The target is a cold shock domain-containing protein from Poribacteria bacterium.

Target sequence: MIEKKISHLLRRTQGQIKWFDENKGYGFIISEEHYHREIFVHKSQIMDDSISLKPCQKVKFDIRQTNKGLSAVNVVPIKEWE

Starting antibody Fv, numbered sequentially along each chain: VH: DVKLVESGGGLVKLGGSLKLSCAASGFTFSDYWMSWVRQTPEKRLELVATINPDSSITYHPDTMKGRFTISRDNAKNTLYLQMSSLKSEDTALYYCARGDDPYDTILAYWGQGTTLTVSS VL: DVVMTQTPLSLPVSLGDPASISCRSSQSLVAGPFGDSLHWYLQKPGQSPKLLIYKASNRASGVPDKFSGSGSGTDFTLKISRVEAEDQGVYFCSQNYKGRPTFGGGTKLEIK

Predicted starting complex, target first:
Amino acid sequence: MIEKKISHLLRRTQGQIKWFDENKGYGFIISEEHYHREIFVHKSQIMDDSISLKPCQKVKFDIRQTNKGLSAVNVVPIKEWE
Amino acid sequence: DVKLVESGGGLVKLGGSLKLSCAASGFTFSDYWMSWVRQTPEKRLELVATINPDSSITYHPDTMKGRFTISRDNAKNTLYLQMSSLKSEDTALYYCARGDDPYDTILAYWGQGTTLTVSS
Amino acid sequence: DVVMTQTPLSLPVSLGDPASISCRSSQSLVAGPFGDSLHWYLQKPGQSPKLLIYKASNRASGVPDKFSGSGSGTDFTLKISRVEAEDQGVYFCSQNYKGRPTFGGGTKLEIK
């Protein structure tokens, strides 16, 4: 079941920051595509130095399997203008 | 086999412009981060620019910012570096490099480089 | 920018002796579940750099086990257990934290 849902994860998926702890250097993203699944994110994968990672900030990212589970990589903010 | 072939180097006057190209083959080019790294006459290695697969993430060090622009054409399997306002310190061997896997910039594959010489 | 400081800059060694190269970063390279964002390259004369060690301690494909990497955070070491003539060249450490590689100044290893 989990592996089948993981196979539907696409590069450049979207979600929003649930929380991020600046002191610990990690947090979680709520994925929009998978029943609001929580995806771990480490500060090393936040690719925009100028953005504060506050709850509800919309983000675009890839999902990578690691030894410790799913992790978000290459995380960038989604700009609200169009 | 992964193959990266740089071209477009040469002799250019101070303040001039030049566009480098890197032809890629042997892998799905559109899946990978690509980088330009230069080696100075003193043999120091310096990142010039990096770009992710869909060009949504680019980075240029402050010393290159505003003068150099990385780009890619995934339909042509080609990486580019547009250089302008060239200075003598830009004289170097310019390498095209590919990341280790689609998600990172561990530069595992390097071309042979193309030489830029900036003369007064 | 993350500054990488490499020592020594020149490393003459006798054939068959061990060699050790130090690399320090201006900030922690710890990347959580991805390990440390520290890598080692060897550039032999007339060649492009070749990846030797990735993520501090993992040997790249085809790299002999006489090469070993260690360290974490900001302090890293490359060791060569028995230096041979084919090991001559310039060794570079490199970090790629947040996809923004920077390189150490290099260590020229020569048989004396």
């Amino acid at each position: 079941m989990i592996e089948k849902k993981i196979s539907h994860l696409l590069r450049r998926t979207q979600g929003q920051i649930k929380w991020f702890d600046e002191n610990k250097g990690y947090g979680f993203i709520i994925s929009e595509e998978h029943y609001h699944r929580e995806i771990f994110v480490h500060k090393s994968q936040i690719m925009d130095d100028s953005i504060s990672l506050k709850p509800c900030q919309k983000v675009k990212f890839d999902i990578r399997q690691t030894n410790k589970g799913l992790s978000a990589v290459n995380v960038v903010p989604i700009k609200e203008w169009e | 086999d992964v193959k990266l072939v740089e071209s477009g180097g040469g002799l250019v006057k101070l303040g001039g412009s030049l566009k480098l190209s890197c032809a890629a083959s042997g892998f799905t080019f559109s899946d990978y981060w690509m980088s330009w790294v230069r080696q100075t006459p003193e043999k120091r290695l310096e990142l010039v620019a990096t770009i992710n697969p869909d060009s949504s993430i680019t980075y240029h060090p402050d010393t290159m910012k505003g003068r150099f622009t990385i780009s890619r054409d995934n339909a042509k399997n080609t990486l580019y570096l547009q250089m302008s306002s060239l200075k003598s310190e830009d004289t170097a061997l310019y390498y095209c490099a590919r990341g280790d896997d689609p998600y990172d910039t561990i530069l595992a594959y390097w071309g042979q480089g193309t030489t830029l010489t900036v003369s007064s | 920018d993350v500054v990488m400081t490499q020592t020594p800059l020149s490393l003459p060694v006798s054939l068959g002796d061990p060699a050790s190269i130090s690399c320090r970063s201006s900030q922690s390279l710890v990347a959580g579940p991805f390990g440390d964002s520290l890598h080692w390259y060897l550039q032999k004369p007339g060649q492009s750099p070749k990846l030797l060690i990735y993520k501090a301690s993992n040997r790249a494909s085809g790299v002999p086990d006489k090469f070993s990497g260690s360290g974490s955070g900001t302090d890293f070491t490359l060791k060569i257990s028995r230096v041979e003539a084919e090991d001559q060249g310039v060794y570079f450490c490199s970090q790629n934290y947040k996809g923004r590689p920077t390189f150490g100044g290099g260590t020229k290893l020569e048989i004396k």

All structures and binding outcomes here are predictions from assessing modelled interfaces, not measurements.

What does light-chain Ala31Tyr do to complex formation with the target?

Result: Complex formation is predicted to be strongly disfavoured. In CDR-L1, alanine only grazes target His42 and Ser44. With tyrosine, the complex cannot be modelled reliably, so a lack of room for the ring is only a guess.

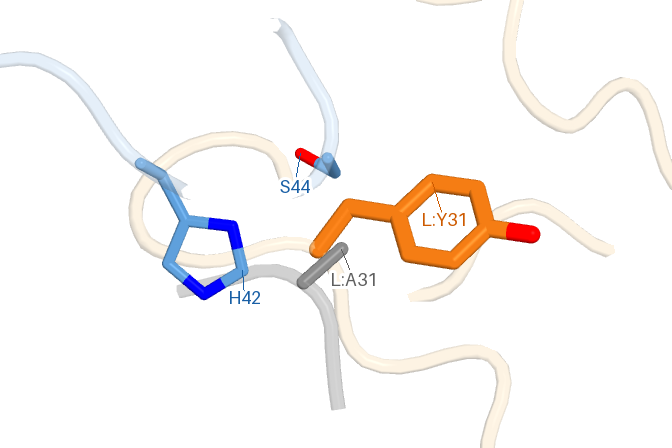
Light-chain Ala31Tyr near target His42 and Ser44, with the old side chain gray, the new one orange and target residues blue. These views use one predicted model apiece and draw its polar contacts as dashes; the discussion ignores those that don't recur across predictions.

Quick check on light-chain Tyr97Arg: gain, loss, or wash?

Result: A predicted loss. Both residues rest against target Ser44 from CDR-L3, but with arginine, light-chain Lys98 leaves Ser44 and light-chain Arg100 loses its salt bridge to target Asp49. New contacts elsewhere apparently do not compensate. A neutral ring may support this loop better than a flexible, charged side chain.

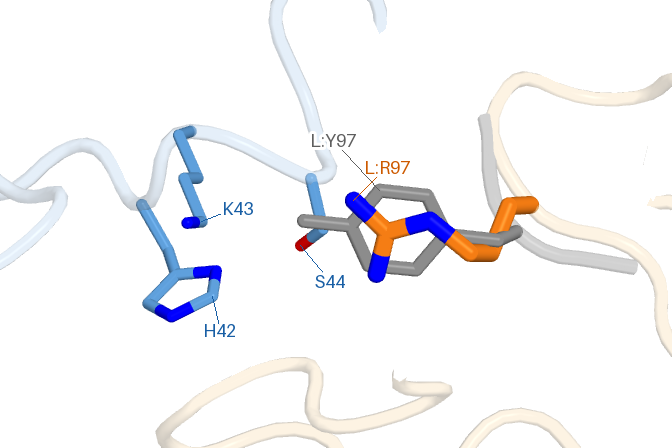
Light-chain Tyr97Arg with target His42, Lys43 and Ser44.

What follows from light-chain Gly99Lys for target engagement?

Result: Stronger engagement is predicted, and this candidate becomes the incumbent. Glycine in CDR-L3 merely brushes target Met47. Lysine lies against it and hydrogen-bonds to target Gln45 and Asn74, as suits a long hydrocarbon stem with a polar tip. This probably outweighs the lost salt bridge between heavy-chain Asp104 and target Arg64.

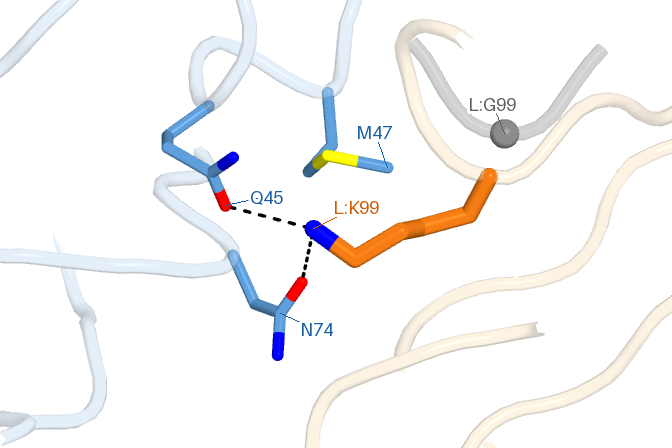
Light-chain Gly99Lys with target Gln45, Met47 and Asn74.

If we swap in heavy-chain Ile57Lys, does the binder hold the target any differently?

Result: Yes, its predicted hold weakens. Isoleucine in CDR-H2 contacts target Met47, Asn74 and Val76. Lysine keeps Val76 and hydrogen-bonds to the Met47 backbone, but light-chain residues 98 to 100 lose hydrogen bonds to target Ile46, Gln45 and Met47. It may be competing with CDR-L3 for this stretch.

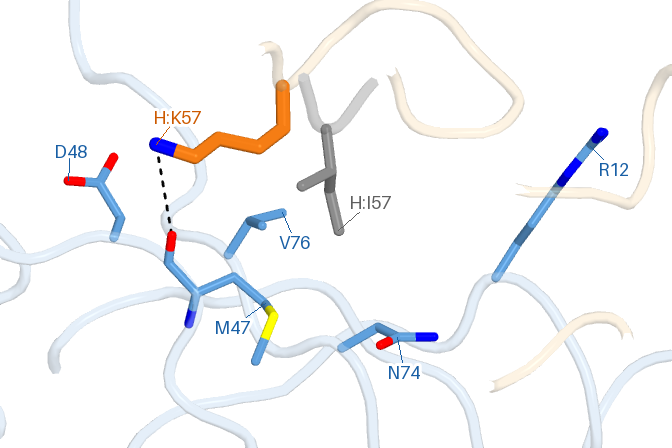
Heavy-chain Ile57Lys with target Met47, Asn74 and Val76.

Is the light-chain Phe34Leu candidate worse at binding than the incumbent?

Result: No, it is predicted to be better, and the edit is carried forward. Leucine in CDR-L1 retains phenylalanine's contacts with target Gln45 and Val73 and trades target Thr66 for Arg64. Light-chain Pro33 also reaches target Lys68, while heavy-chain Asp31 and Tyr103 gain contacts with target Arg11. The smaller hydrophobe may let the surrounding loops settle closer.

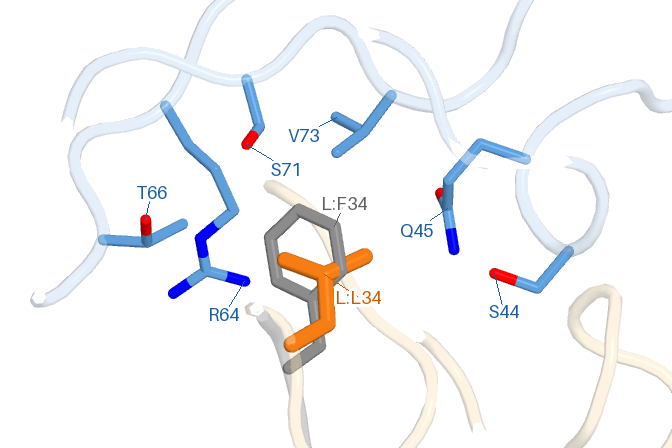
Light-chain Phe34Leu with target Gln45, Arg64, Thr66 and Val73.

True or false: would heavy-chain Tyr103Asn outperform the incumbent in binding?

Result: False, it is predicted to fall far short. This CDR-H3 tyrosine lies against target Arg11, Asp62, Arg64 and Val73, and forms a backbone hydrogen bond with target Asn74. Asparagine keeps only Val73, and heavy-chain Asp31 loses its salt bridge to Arg11. The small amide probably cannot cover so broad a patch.

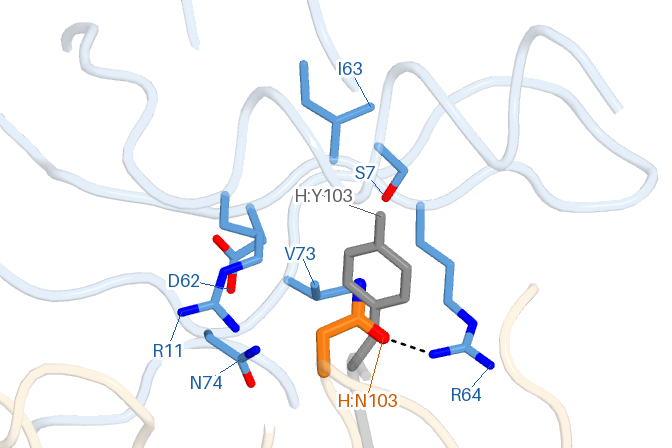
Heavy-chain Tyr103Asn with target Arg11, Asp62, Arg64, Val73 and Asn74.

How does light-chain Tyr97Glu affect complex formation?

Result: It is predicted to be heavily disfavoured. Glutamate hardly reaches target Ser44, where tyrosine sat snugly. Heavy-chain Tyr103 also loses target Val73, and light-chain Leu34 loses target Arg64. Since both charges fare worse here, the neutral ring is probably what matters.

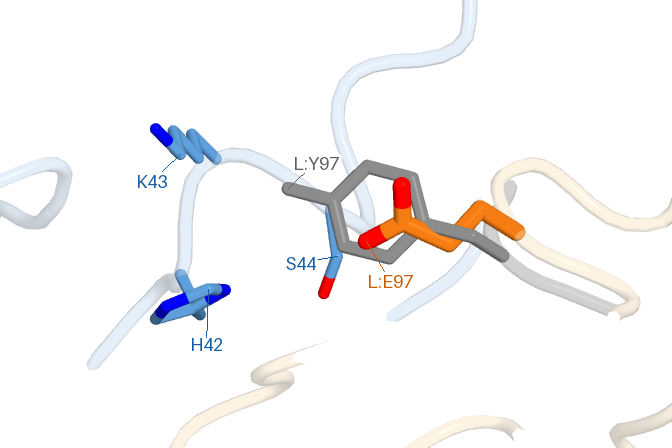
Light-chain Tyr97Glu with target His42, Lys43 and Ser44.

Heavy-chain Trp33Tyr + Ile57Leu: gain, loss, or wash?

Result: A large predicted loss. In CDR-H1, tyrosine keeps tryptophan's contact with target Asn74 and adds a hydrogen bond to it, while leucine at 57 shifts from target Val76 to Met47. As with lysine at 57, light-chain Lys99 and Arg100 lose hydrogen bonds to target Gln45 and Met47. That suggests position 57 can disturb CDR-L3, though neither edit is tested alone.

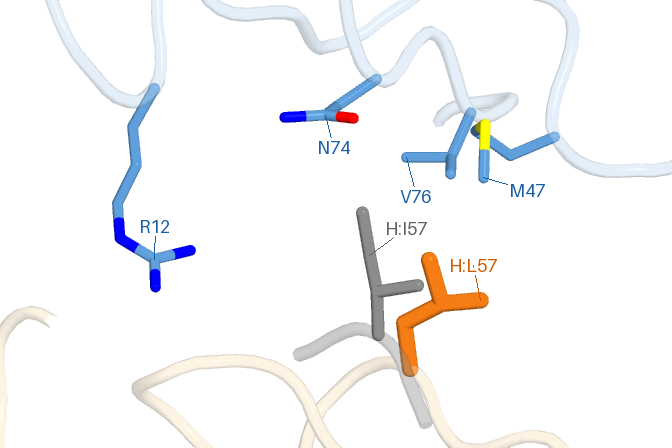
Heavy-chain Ile57Leu with target Met47, Asn74 and Val76.

What is the consequence of heavy-chain Tyr103Leu + Asp104Thr for target engagement?

Result: Probably much weaker engagement, by prediction. Leucine keeps target Arg64 and Val73 and picks up target Leu9, but gives up tyrosine's contacts with target Arg11, Asp62 and Asn74. Threonine drops aspartate's faint contact with Arg64. The binder shifts, bringing heavy-chain Asp101 near the like-charged target Glu3 and breaking heavy-chain Asp31's links to Arg11. Either CDR-H3 edit could be responsible.

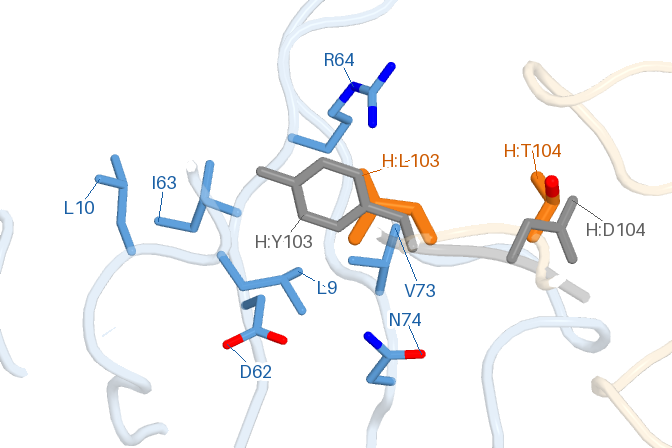
Heavy-chain Tyr103Leu + Asp104Thr with target Leu9, Asp62, Arg64, Val73 and Asn74.

With heavy-chain Tyr103His swapped in, does the binder's hold change?

Result: Yes, it is expected to lose some hold. Histidine preserves the target Asp62 contact and the backbone hydrogen bond with target Asn74, but not the contacts with target Arg11, Arg64 and Val73. Heavy-chain Asp31 again lets go of Arg11. The drop is milder than with asparagine, suggesting that a smaller ring does part of tyrosine's job.

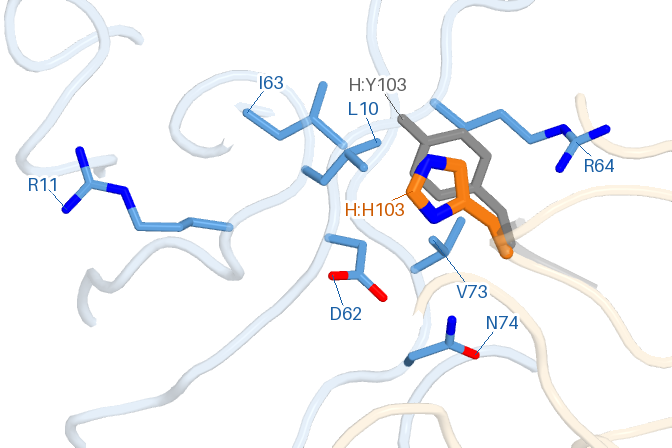
Heavy-chain Tyr103His with target Arg11, Asp62, Arg64, Val73 and Asn74.

Does the heavy-chain Asp104Arg candidate bind worse than the incumbent?

Result: Yes, it is predicted to be far worse. Aspartate sits at the fringe of target Arg64, and arginine yields no dependable model of the complex. Extra length or repulsion from Arg64 could be the cause, but there are no contacts to confirm either.

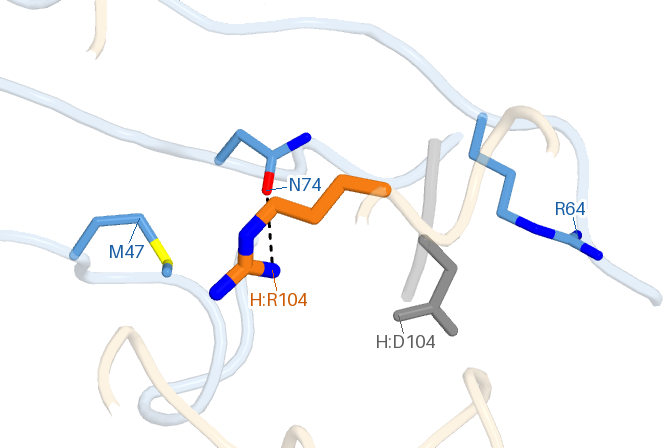
Heavy-chain Asp104Arg with target Met47, Arg64 and Asn74.

True or false: would heavy-chain Asp104Glu beat the incumbent in binding?

Result: False, it is predicted to underperform by a wide margin. Glutamate forms a salt bridge with target Arg64, which aspartate only skims, so the contacts do not explain the drop. With both longer residues faring poorly whatever their charge, the short aspartate may matter for the shape of CDR-H3.

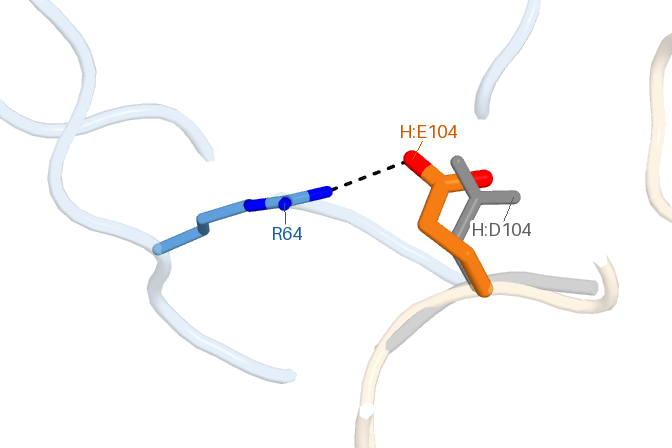
Heavy-chain Asp104Glu with target Arg64.

What does heavy-chain Asp31Asn + Tyr103His do to complex formation?

Result: Complex formation is predicted to be disfavoured. In CDR-H1, neutral asparagine loses aspartate's salt bridge and backbone hydrogen bond with target Arg11. Histidine keeps target Asp62, Val73 and Asn74 but loses Arg11 and Arg64, although heavy-chain Asp104 regains its salt bridge to Arg64. Histidine alone also falls behind, so the cost of Asp31Asn is unclear.

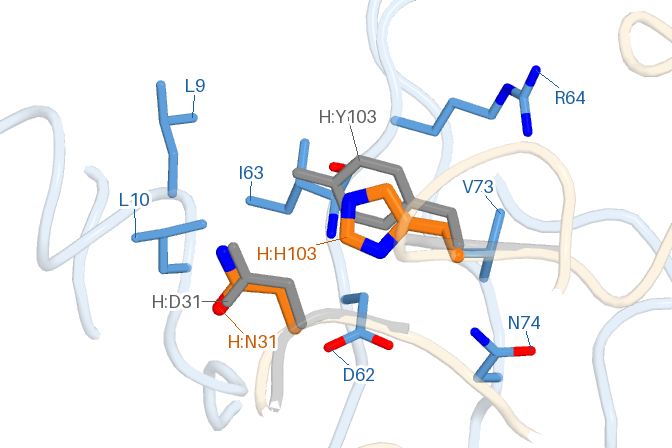
Heavy-chain Asp31Asn + Tyr103His with target Asp62, Arg64, Val73 and Asn74.

Quick check on light-chain Lys99Pro: gain, loss, or wash?

Result: A steep predicted loss. Proline still touches target Met47 but cannot donate lysine's hydrogen bonds to target Gln45 and Asn74, and it may strain the loop. Heavy-chain Tyr103 also leaves target Arg11. Heavy-chain Asp104 recovers its salt bridge to target Arg64, apparently to little benefit.

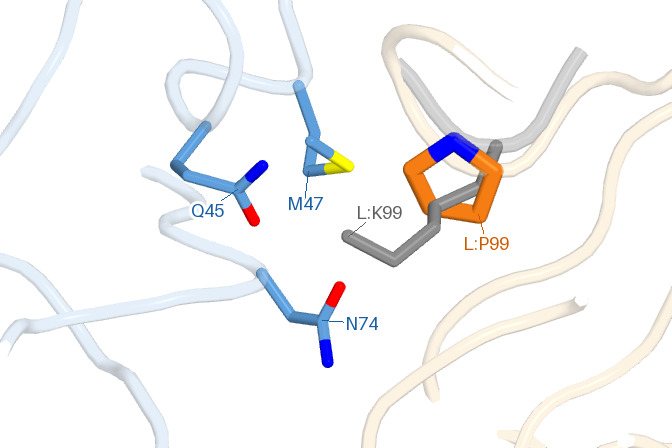
Light-chain Lys99Pro with target Gln45, Met47 and Asn74.

What follows from heavy-chain Asp54Glu + Thr105Asn for target engagement?

Result: Stronger engagement is predicted, and this candidate becomes the incumbent. In CDR-H2, aspartate scarcely meets target Arg12, whereas the longer glutamate rests against it and forms a salt bridge with target Arg11. Neither residue at 105 in CDR-H3 touches the target consistently. The added reach is a plausible explanation, but without separate tests neither edit can take the credit.

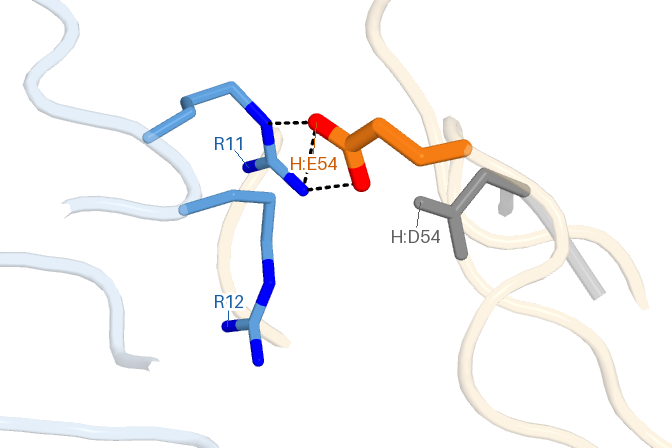
Heavy-chain Asp54Glu with target Arg11 and Arg12.

The best design overall carries light-chain Gly99Lys + Phe34Leu and heavy-chain Asp54Glu + Thr105Asn. It is predicted to bind far better than the starting design, with a confidently modelled interface.

Final sequence: VH: DVKLVESGGGLVKLGGSLKLSCAASGFTFSDYWMSWVRQTPEKRLELVATINPESSITYHPDTMKGRFTISRDNAKNTLYLQMSSLKSEDTALYYCARGDDPYDNILAYWGQGTTLTVSS VL: DVVMTQTPLSLPVSLGDPASISCRSSQSLVAGPLGDSLHWYLQKPGQSPKLLIYKASNRASGVPDKFSGSGSGTDFTLKISRVEAEDQGVYFCSQNYKKRPTFGGGTKLEIK

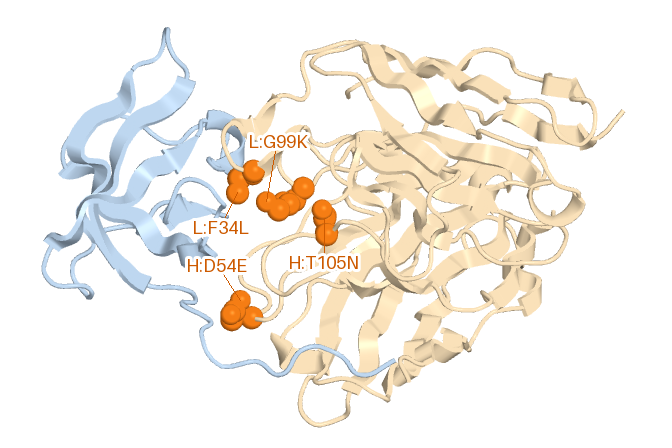
The whole final complex, with the target pale blue, the binder pale orange and side chains that differ from the start shown as orange spheres.

Against this target, the predictions favour a large aromatic residue at heavy-chain 103, covering target Asp62, Arg64 and Val73, with leucine at light-chain 34 sharing that patch. Acidic side chains meet the target's arginines: heavy-chain Asp101 pairs with Arg64 and heavy-chain Glu54 with Arg11, though the benefit of Glu54 is not isolated.

In CDR-L3, the predictions favour tyrosine at light-chain 97 against target Ser44 and a long hydrogen-bond donor, lysine, at light-chain 99, spanning target Gln45, Met47 and Asn74. The basic light-chain Lys98 and Arg100, never varied, pair with target Asp49. Heavy-chain Ile57 is best left against target Val76.

They disfavour a bulky ring at light-chain 31, either charge at light-chain 97, proline at light-chain 99, smaller residues at heavy-chain 103 and longer ones at heavy-chain 104, even when the edit adds a salt bridge.